User: The target is a WYL domain-containing protein from Paenibacillus: MIQNYIGRTVQIIYNDRNRKISIRTIEVRAVRDSKVKAFCLDANAPRTFNIEQIIDVELVKQRAG

The starting antibody Fv, numbered sequentially along its heavy (HC) and light (LC) chains, is: VH: QVQLVQSGAEVKKPGASVKVSCKASGYTFDFPTINWVRQAPRQGLEWMGMINLFNNEPRYAQKFKDRVTMTRDTSTSTVYMELSSLRSEDTAVYYCARDDGYSNGDLLSYWGQGTLVTVSS VL: DIVMTQTPLSLSVTPGQPASISCRSSESLVDFDINNYLYWYLHKPGQPPQLLIYLASDRASGVPDRFSGSGSGTDFTLKISRVEAEDVGVYYCMQYYQDPITFGGGTKVEIK

The two are predicted to dock like this:
Amino acid sequence: MIQNYIGRTVQIIYNDRNRKISIRTIEVRAVRDSKVKAFCLDANAPRTFNIEQIIDVELVKQRAG
Amino acid sequence: QVQLVQSGAEVKKPGASVKVSCKASGYTFDFPTINWVRQAPRQGLEWMGMINLFNNEPRYAQKFKDRVTMTRDTSTSTVYMELSSLRSEDTAVYYCARDDGYSNGDLLSYWGQGTLVTVSS
Amino acid sequence: DIVMTQTPLSLSVTPGQPASISCRSSESLVDFDINNYLYWYLHKPGQPPQLLIYLASDRASGVPDRFSGSGSGTDFTLKISRVEAEDVGVYYCMQYYQDPITFGGGTKVEIK
Repeated sequence: MIQNYIGRTVQIIYNDRNRKISIRTIEVRAVRDSKVKAFCLDANAPRTFNIEQIIDVELVKQRAG
Repeated sequence: QVQLVQSGAEVKKPGASVKVSCKASGYTFDFPTINWVRQAPRQGLEWMGMINLFNNEPRYAQKFKDRVTMTRDTSTSTVYMELSSLRSEDTAVYYCARDDGYSNGDLLSYWGQGTLVTVSS
Repeated sequence: DIVMTQTPLSLSVTPGQPASISCRSSESLVDFDINNYLYWYLHKPGQPPQLLIYLASDRASGVPDRFSGSGSGTDFTLKISRVEAEDVGVYYCMQYYQDPITFGGGTKVEIK
């Protein structure tokens, strides 16, 4: 599912390993080995997410640059 | 194969400006960011800023924000860094660098060859 | 800004012997995803910097397995199991946990 959003800006609901839920706006760069490589707009920095910890994905109306 | 080719060395007087170019080859201009990093003689690496190539939005290190401008020219696959009000401490090698694009990538994986800017009276 | 402190400032190493470089950050580099956003670069004379290690412990493509990174949070280490002549240069740690990108001061490695 998330692999269909490579090059797109999405909002994810993420359950981290500290059992905390966060909402992240990310530009999806790559999906490989059950990981998502992204640029996180909330952090203004790259982030790597585990696919199994992504609870939900929603497309943002316009592509983040 | 990714290659970043920078413009040649420059000698400037204090108070002048310099504009360094960074041209992408190997058909890689669609990567998301280009960063600029400099190294003064006998000093470490210093990040100056970056430009996001999707939306042309630059972000600058606070130290340089009033003197640096980063722009792109898509038609020539070239990014520019202009530094104004030059001082002797701006003498450095200036590098452009990019991440590995949309691959399973490493940050700042590809670097230009560097451009020596010398500021002297 | 996150301050990155490297030790030692320089190393003189007999060929074939191990080397260890320490990097400490002023803030934790771990996000909610448990990754450490810490990177190691080698700047060889006459060449641009070269990425060695990303996410604290992952080797970049083409980097020999004698290079290894470890650590978490604020304390990180780069190890070279057997130093070779081609490993001479200045090693930098870098964080991109948060904007702005900041580098450590560098560790010069040379052969004695």

Expert: All structures and binding effects here are model predictions, not experimental findings.

User: Sort LC F32->D into one of three bins: stronger binder, weaker binder, or no change.

Expert: A stronger predicted binder, so this design becomes the incumbent. In CDR-L1, the phenylalanine lies against target D16, S22 and R24, while the aspartate hydrogen-bonds to target Y14. This polar patch may suit a small acid better than a hydrophobic ring.

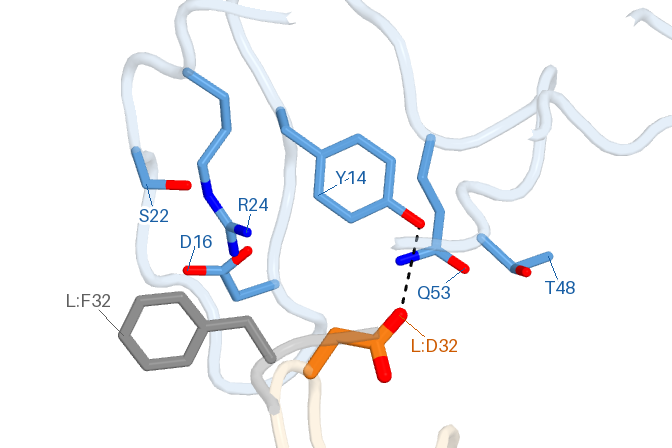
LC F32->D, with the old side chain gray, the new one orange, and target residues including Y14, D16 and R24 blue. Dashes in these pictures mark polar contacts in a single prediction; the text follows the consensus of the predictions, so the two can differ.

User: Report the expected outcome of HC F54->Q relative to the incumbent.

Expert: Likely comparable, so the incumbent stays. The CDR-H2 ring rests on target G7 and E27, which glutamine only grazes. That packing seems to add little.

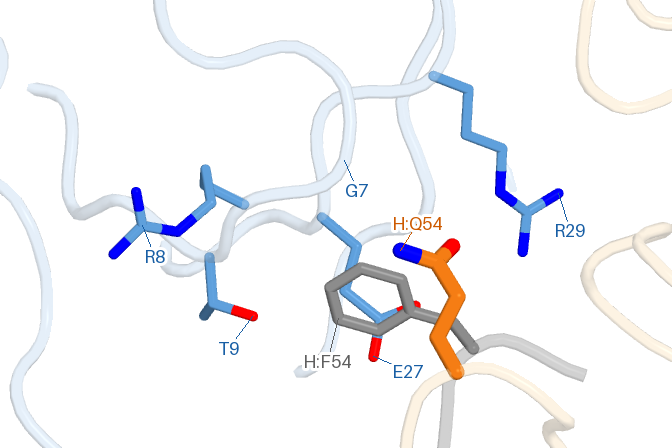
HC F54->Q beside target G7, E27 and R29.

User: What happens to binding with HC D99->E?

Expert: It is predicted to stay level, and the change is dropped. Either acid in CDR-H3 forms a salt bridge with target R29. Elsewhere, LC D33 gains contacts while LC D31 loses its bridges to target R24 and R47.

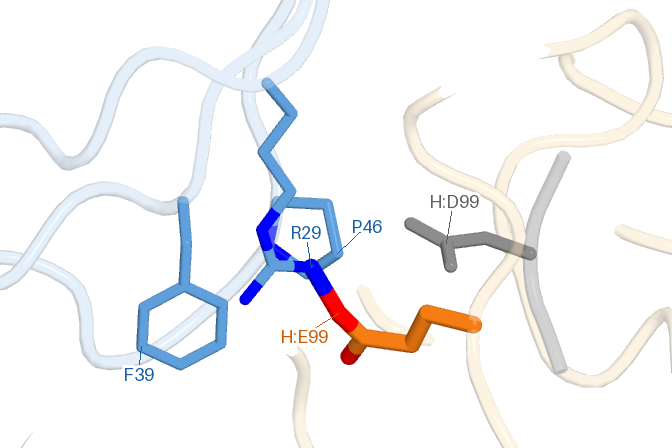
HC D99->E with target R29, F39 and P46.

User: LC D31->N: good idea or bad idea?

Expert: Bad idea; predicted binding drops, so aspartate stays. In the incumbent, this CDR-L1 acid pairs with target R24 and R47, whereas the neutral amide only brushes R47. Losing the charge is the likely cost.

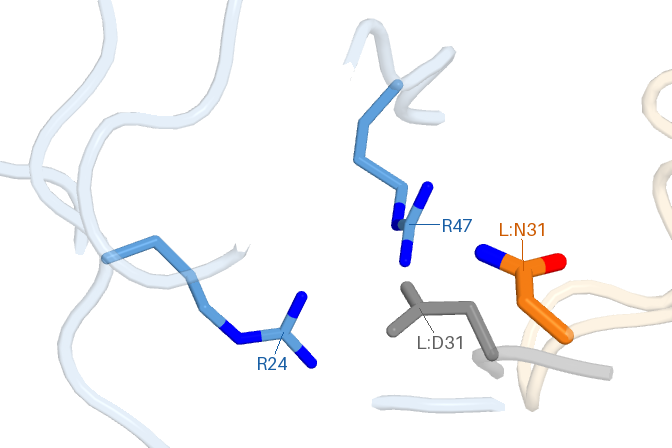
LC D31->N near target R24 and R47.

User: Would LC I34->G outcompete the incumbent?

Expert: Yes, it is expected to, and it becomes the incumbent. Isoleucine leans on target R17, which glycine scarcely reaches. However, the LC D32 backbone now hydrogen-bonds to that arginine, LC D33 meets target Y14, and HC P32 meets target R29, although LC D31 loses its salt bridges. Glycine's flexibility may let CDR-L1 settle more favorably.

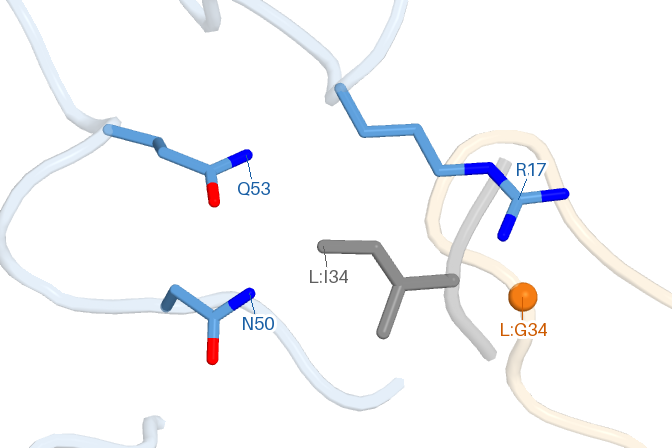
LC I34->G with target R17, N50 and Q53.

User: Suppose someone swaps in HC S103->T. Is that an upgrade?

Expert: No, more of a wash in the predictions, and serine stays. This CDR-H3 residue skims target A30 and K37, and threonine skims target R32, so neither has much hold.

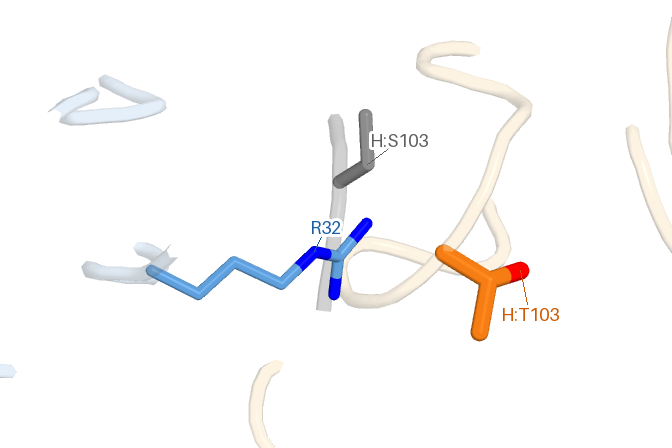
HC S103->T near target R32, with the old binder laid onto the new pose.

User: Which bin for LC D31->E: stronger, weaker, or no change?

Expert: Much weaker by prediction, so it is rejected. The incumbent's aspartate only grazes target R47 and T48, while glutamate bridges to target R24 and R47. But LC D32 loses its bonds to target R17 and R24, and LC D33 its hydrogen bond to target Y14. The longer acid seems to gain at its neighbors' expense, suggesting that length matters here as well as charge.

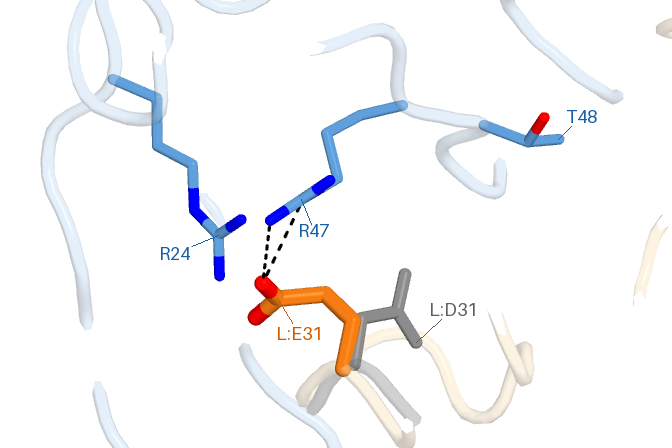
LC D31->E with target R24, R47 and T48.

User: What is the expected outcome of LC Y54->M?

Expert: Likely comparable to the incumbent, which stays. Neither residue at this framework position keeps a lasting contact with the target in these designs.

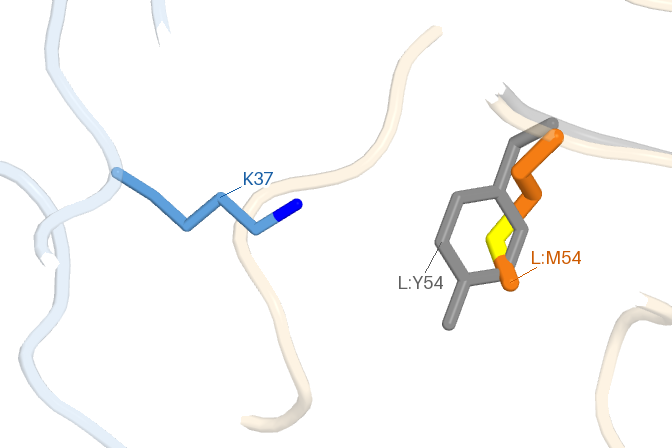
LC Y54->M near target K37.

User: How does binding respond to LC D33->I?

Expert: It is predicted to deteriorate sharply, so aspartate is retained. The CDR-L1 acid hydrogen-bonds to target Y14, Q53 and the R17 backbone. Isoleucine still rests against target Y14, but its side chain cannot form those bonds, which probably explains the loss.

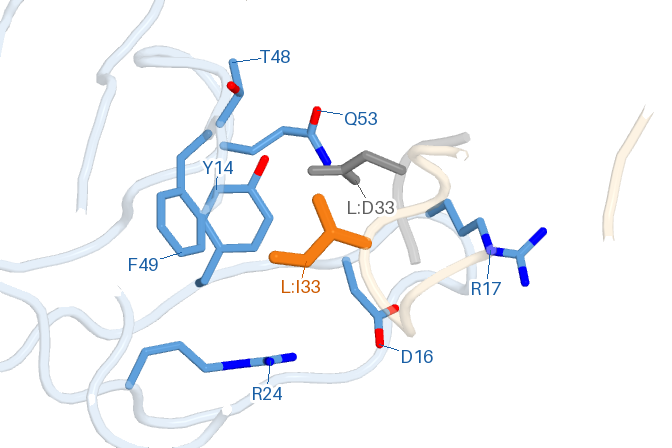
LC D33->I among target Y14, R17 and Q53.

User: Good idea or bad idea: LC Y37->Q?

Expert: Bad idea; modelled binding falls steeply, and the incumbent stands. The CDR-L1 tyrosine lies against target R47 and hydrogen-bonds to the target T48 backbone. Glutamine hardly reaches the arginine, and LC D32 and D33 lose their bonds to target R17. The ring's reach and rigidity may help position the whole loop.

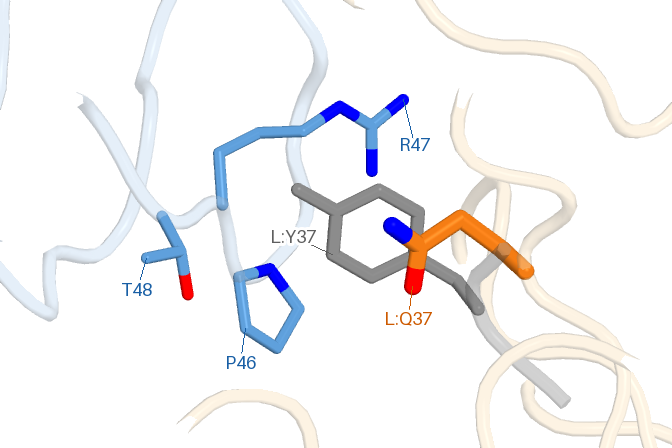
LC Y37->Q beside target P46, R47 and T48.

User: Would a design with LC N35->S beat the incumbent?

Expert: No, it is predicted to lose by a wide margin and is set aside. Asparagine in CDR-L1 hydrogen-bonds to the target T48 backbone, while the shorter serine merely brushes target R17. The pose shifts, rearranging HC contacts and separating LC D33 from target Q53. The asparagine's bond may hold the antibody in register.

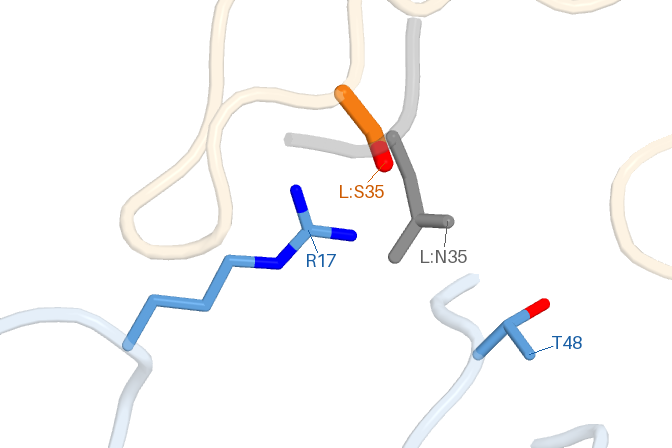
LC N35->S with target R17 and T48.

User: Would swapping in LC D99->S be an upgrade?

Expert: No, a predicted downgrade, so it is not kept. The CDR-L3 aspartate hydrogen-bonds to target N44, and serine bonds to that residue's backbone instead. These contacts do not clearly explain the decline.

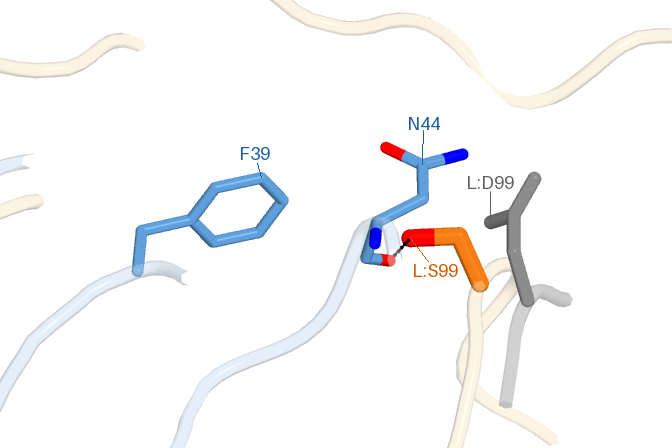
LC D99->S beside target F39 and N44.

User: Sort HC N104->D: stronger, weaker, or no change.

Expert: No change in computed binding, and the incumbent remains. The CDR-H3 asparagine touches target R29, K37 and A38 and bonds to the A38 backbone, whereas aspartate has no stable contact. Why that loss costs so little is unclear.

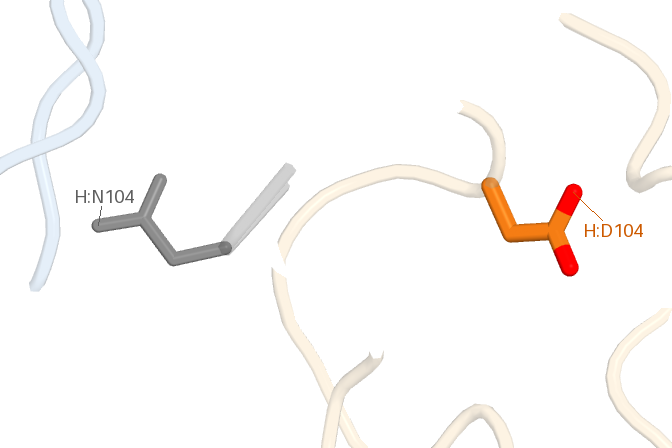
HC N104->D, with the old binder laid onto the new pose and no target residue close enough to draw.

User: Report the expected outcome of HC G101->Y.

Expert: Likely much improved, and this design becomes the incumbent. Glycine in CDR-H3 makes only glancing contact with target R29. Tyrosine spreads across target R29, A30 and K37, and its backbone hydrogen-bonds to target R32. HC Y102 also comes to rest on target A30. The ring plausibly covers unused surface, since arginine and lysine have long aliphatic stretches that suit aromatic packing.

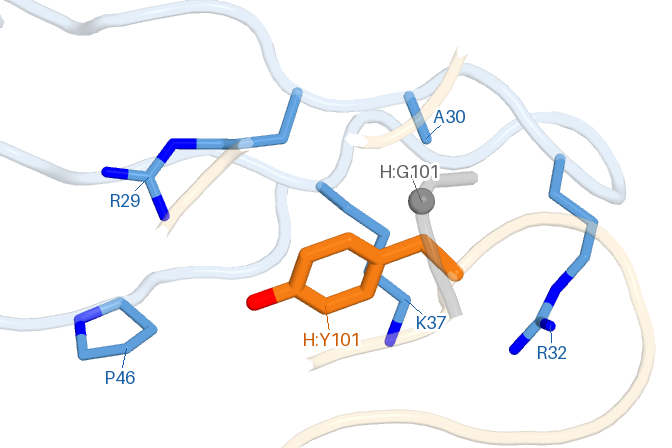
HC G101->Y with target R29, A30, R32 and K37, the old binder laid onto the new pose.

User: What happens when the binder carries HC Y102->M?

Expert: Predicted binding stays level, so tyrosine remains. Its contact with target A30 gives way to methionine's light touch on target A30 and R32. This second CDR-H3 ring appears dispensable.

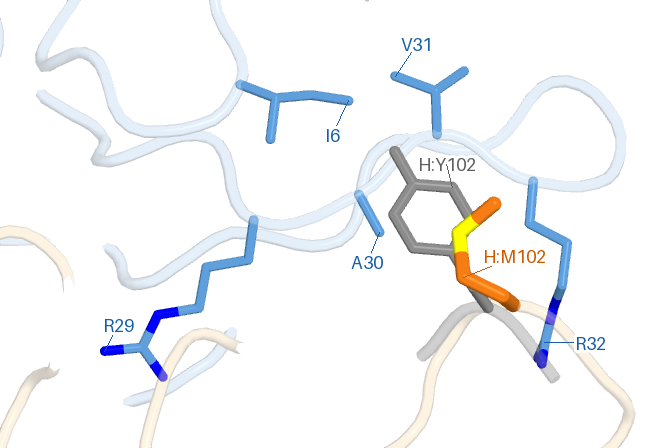
HC Y102->M near target A30 and R32.

User: HC F54->Q on this incumbent: good idea or bad?

Expert: Neither, really; modelled binding holds steady, and phenylalanine stays. The ring now sits against target G7 and R29. Glutamine keeps the target G7 contact and bonds to its backbone, apparently an even trade.

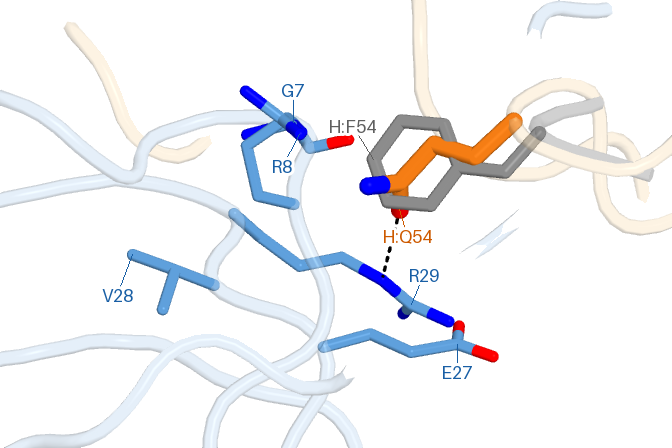
HC F54->Q with target G7, E27 and R29.

User: Would LC Y96->F outcompete the incumbent?

Expert: Plausibly not; they are predicted to be evenly matched, so the incumbent holds. Both rings in CDR-L3 cover target A45 and P46, suggesting that the hydroxyl matters little.

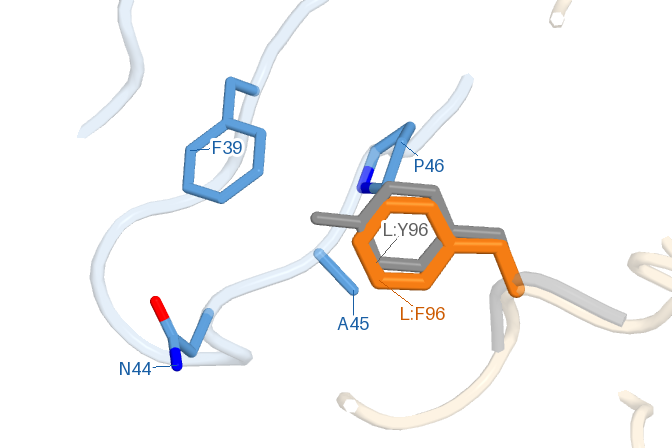
LC Y96->F beside target A45 and P46.

User: Suppose HC D106->Q goes in. Is that an upgrade?

Expert: No, a computed downgrade, and it is discarded. The CDR-H3 aspartate forms a salt bridge with target K37, while glutamine finds no lasting partner. HC Y101 also trades target A30 and R32 for P46 and R47, and HC N52 loses its bond to target E27. The charge pair may keep the loop in place.

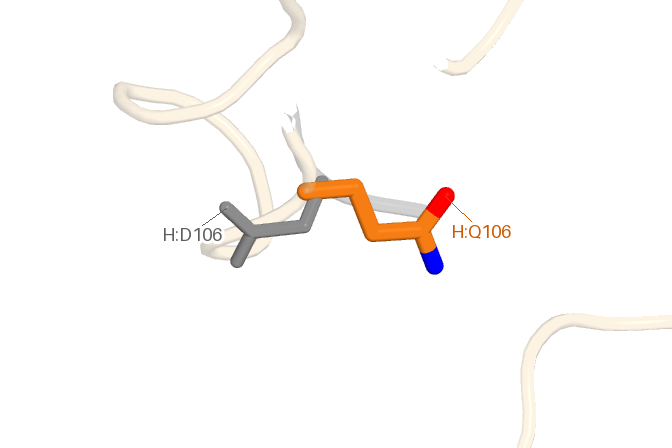
HC D106->Q, with the old binder laid onto the new pose and no target residue near enough to show.

User: Which design is best overall?

Expert: LC F32->D + LC I34->G + HC G101->Y, which is predicted to bind far better than the start: VH: QVQLVQSGAEVKKPGASVKVSCKASGYTFDFPTINWVRQAPRQGLEWMGMINLFNNEPRYAQKFKDRVTMTRDTSTSTVYMELSSLRSEDTAVYYCARDDYYSNGDLLSYWGQGTLVTVSS VL: DIVMTQTPLSLSVTPGQPASISCRSSESLVDDDGNNYLYWYLHKPGQPPQLLIYLASDRASGVPDRFSGSGSGTDFTLKISRVEAEDVGVYYCMQYYQDPITFGGGTKVEIK

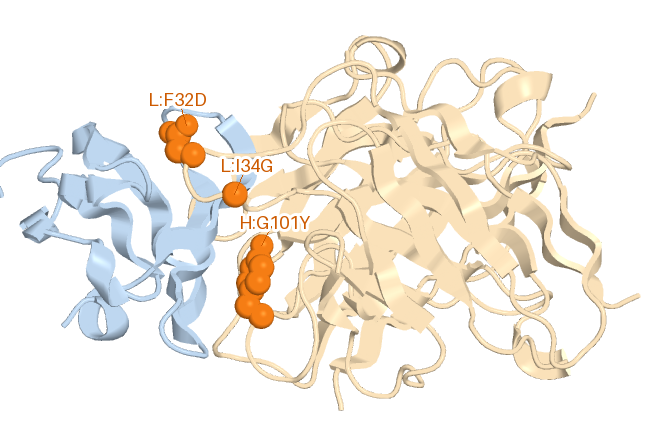
The final complex, with the target pale blue, the binder pale orange, and side chains that differ from the start as orange spheres.

User: What does this target want from a binder?

Expert: The predictions favor a compact, polar CDR-L1: aspartates at LC 31, 32 and 33 near target Y14, R17, R24 and R47, and glycine at LC 34. They also strongly favor LC N35 and Y37, both bonding to the target T48 backbone. In CDR-H3, they favor tyrosine at HC 101 across target R29, A30 and K37, and an acid at HC 106 facing that lysine.

In CDR-L3, either tested ring at LC 96 serves against target A45 and P46, aspartate fares better than serine at LC 99, and the untested LC Y97 contacts target R47. HC 54, 99, 102, 103 and 104 and LC 54 tolerate the changes tried.

The predictions argue against removing the acids at LC 31, LC 33 or HC 106, shortening LC 35 or 37, and lengthening LC 31, where new salt bridges come with broken bonds nearby.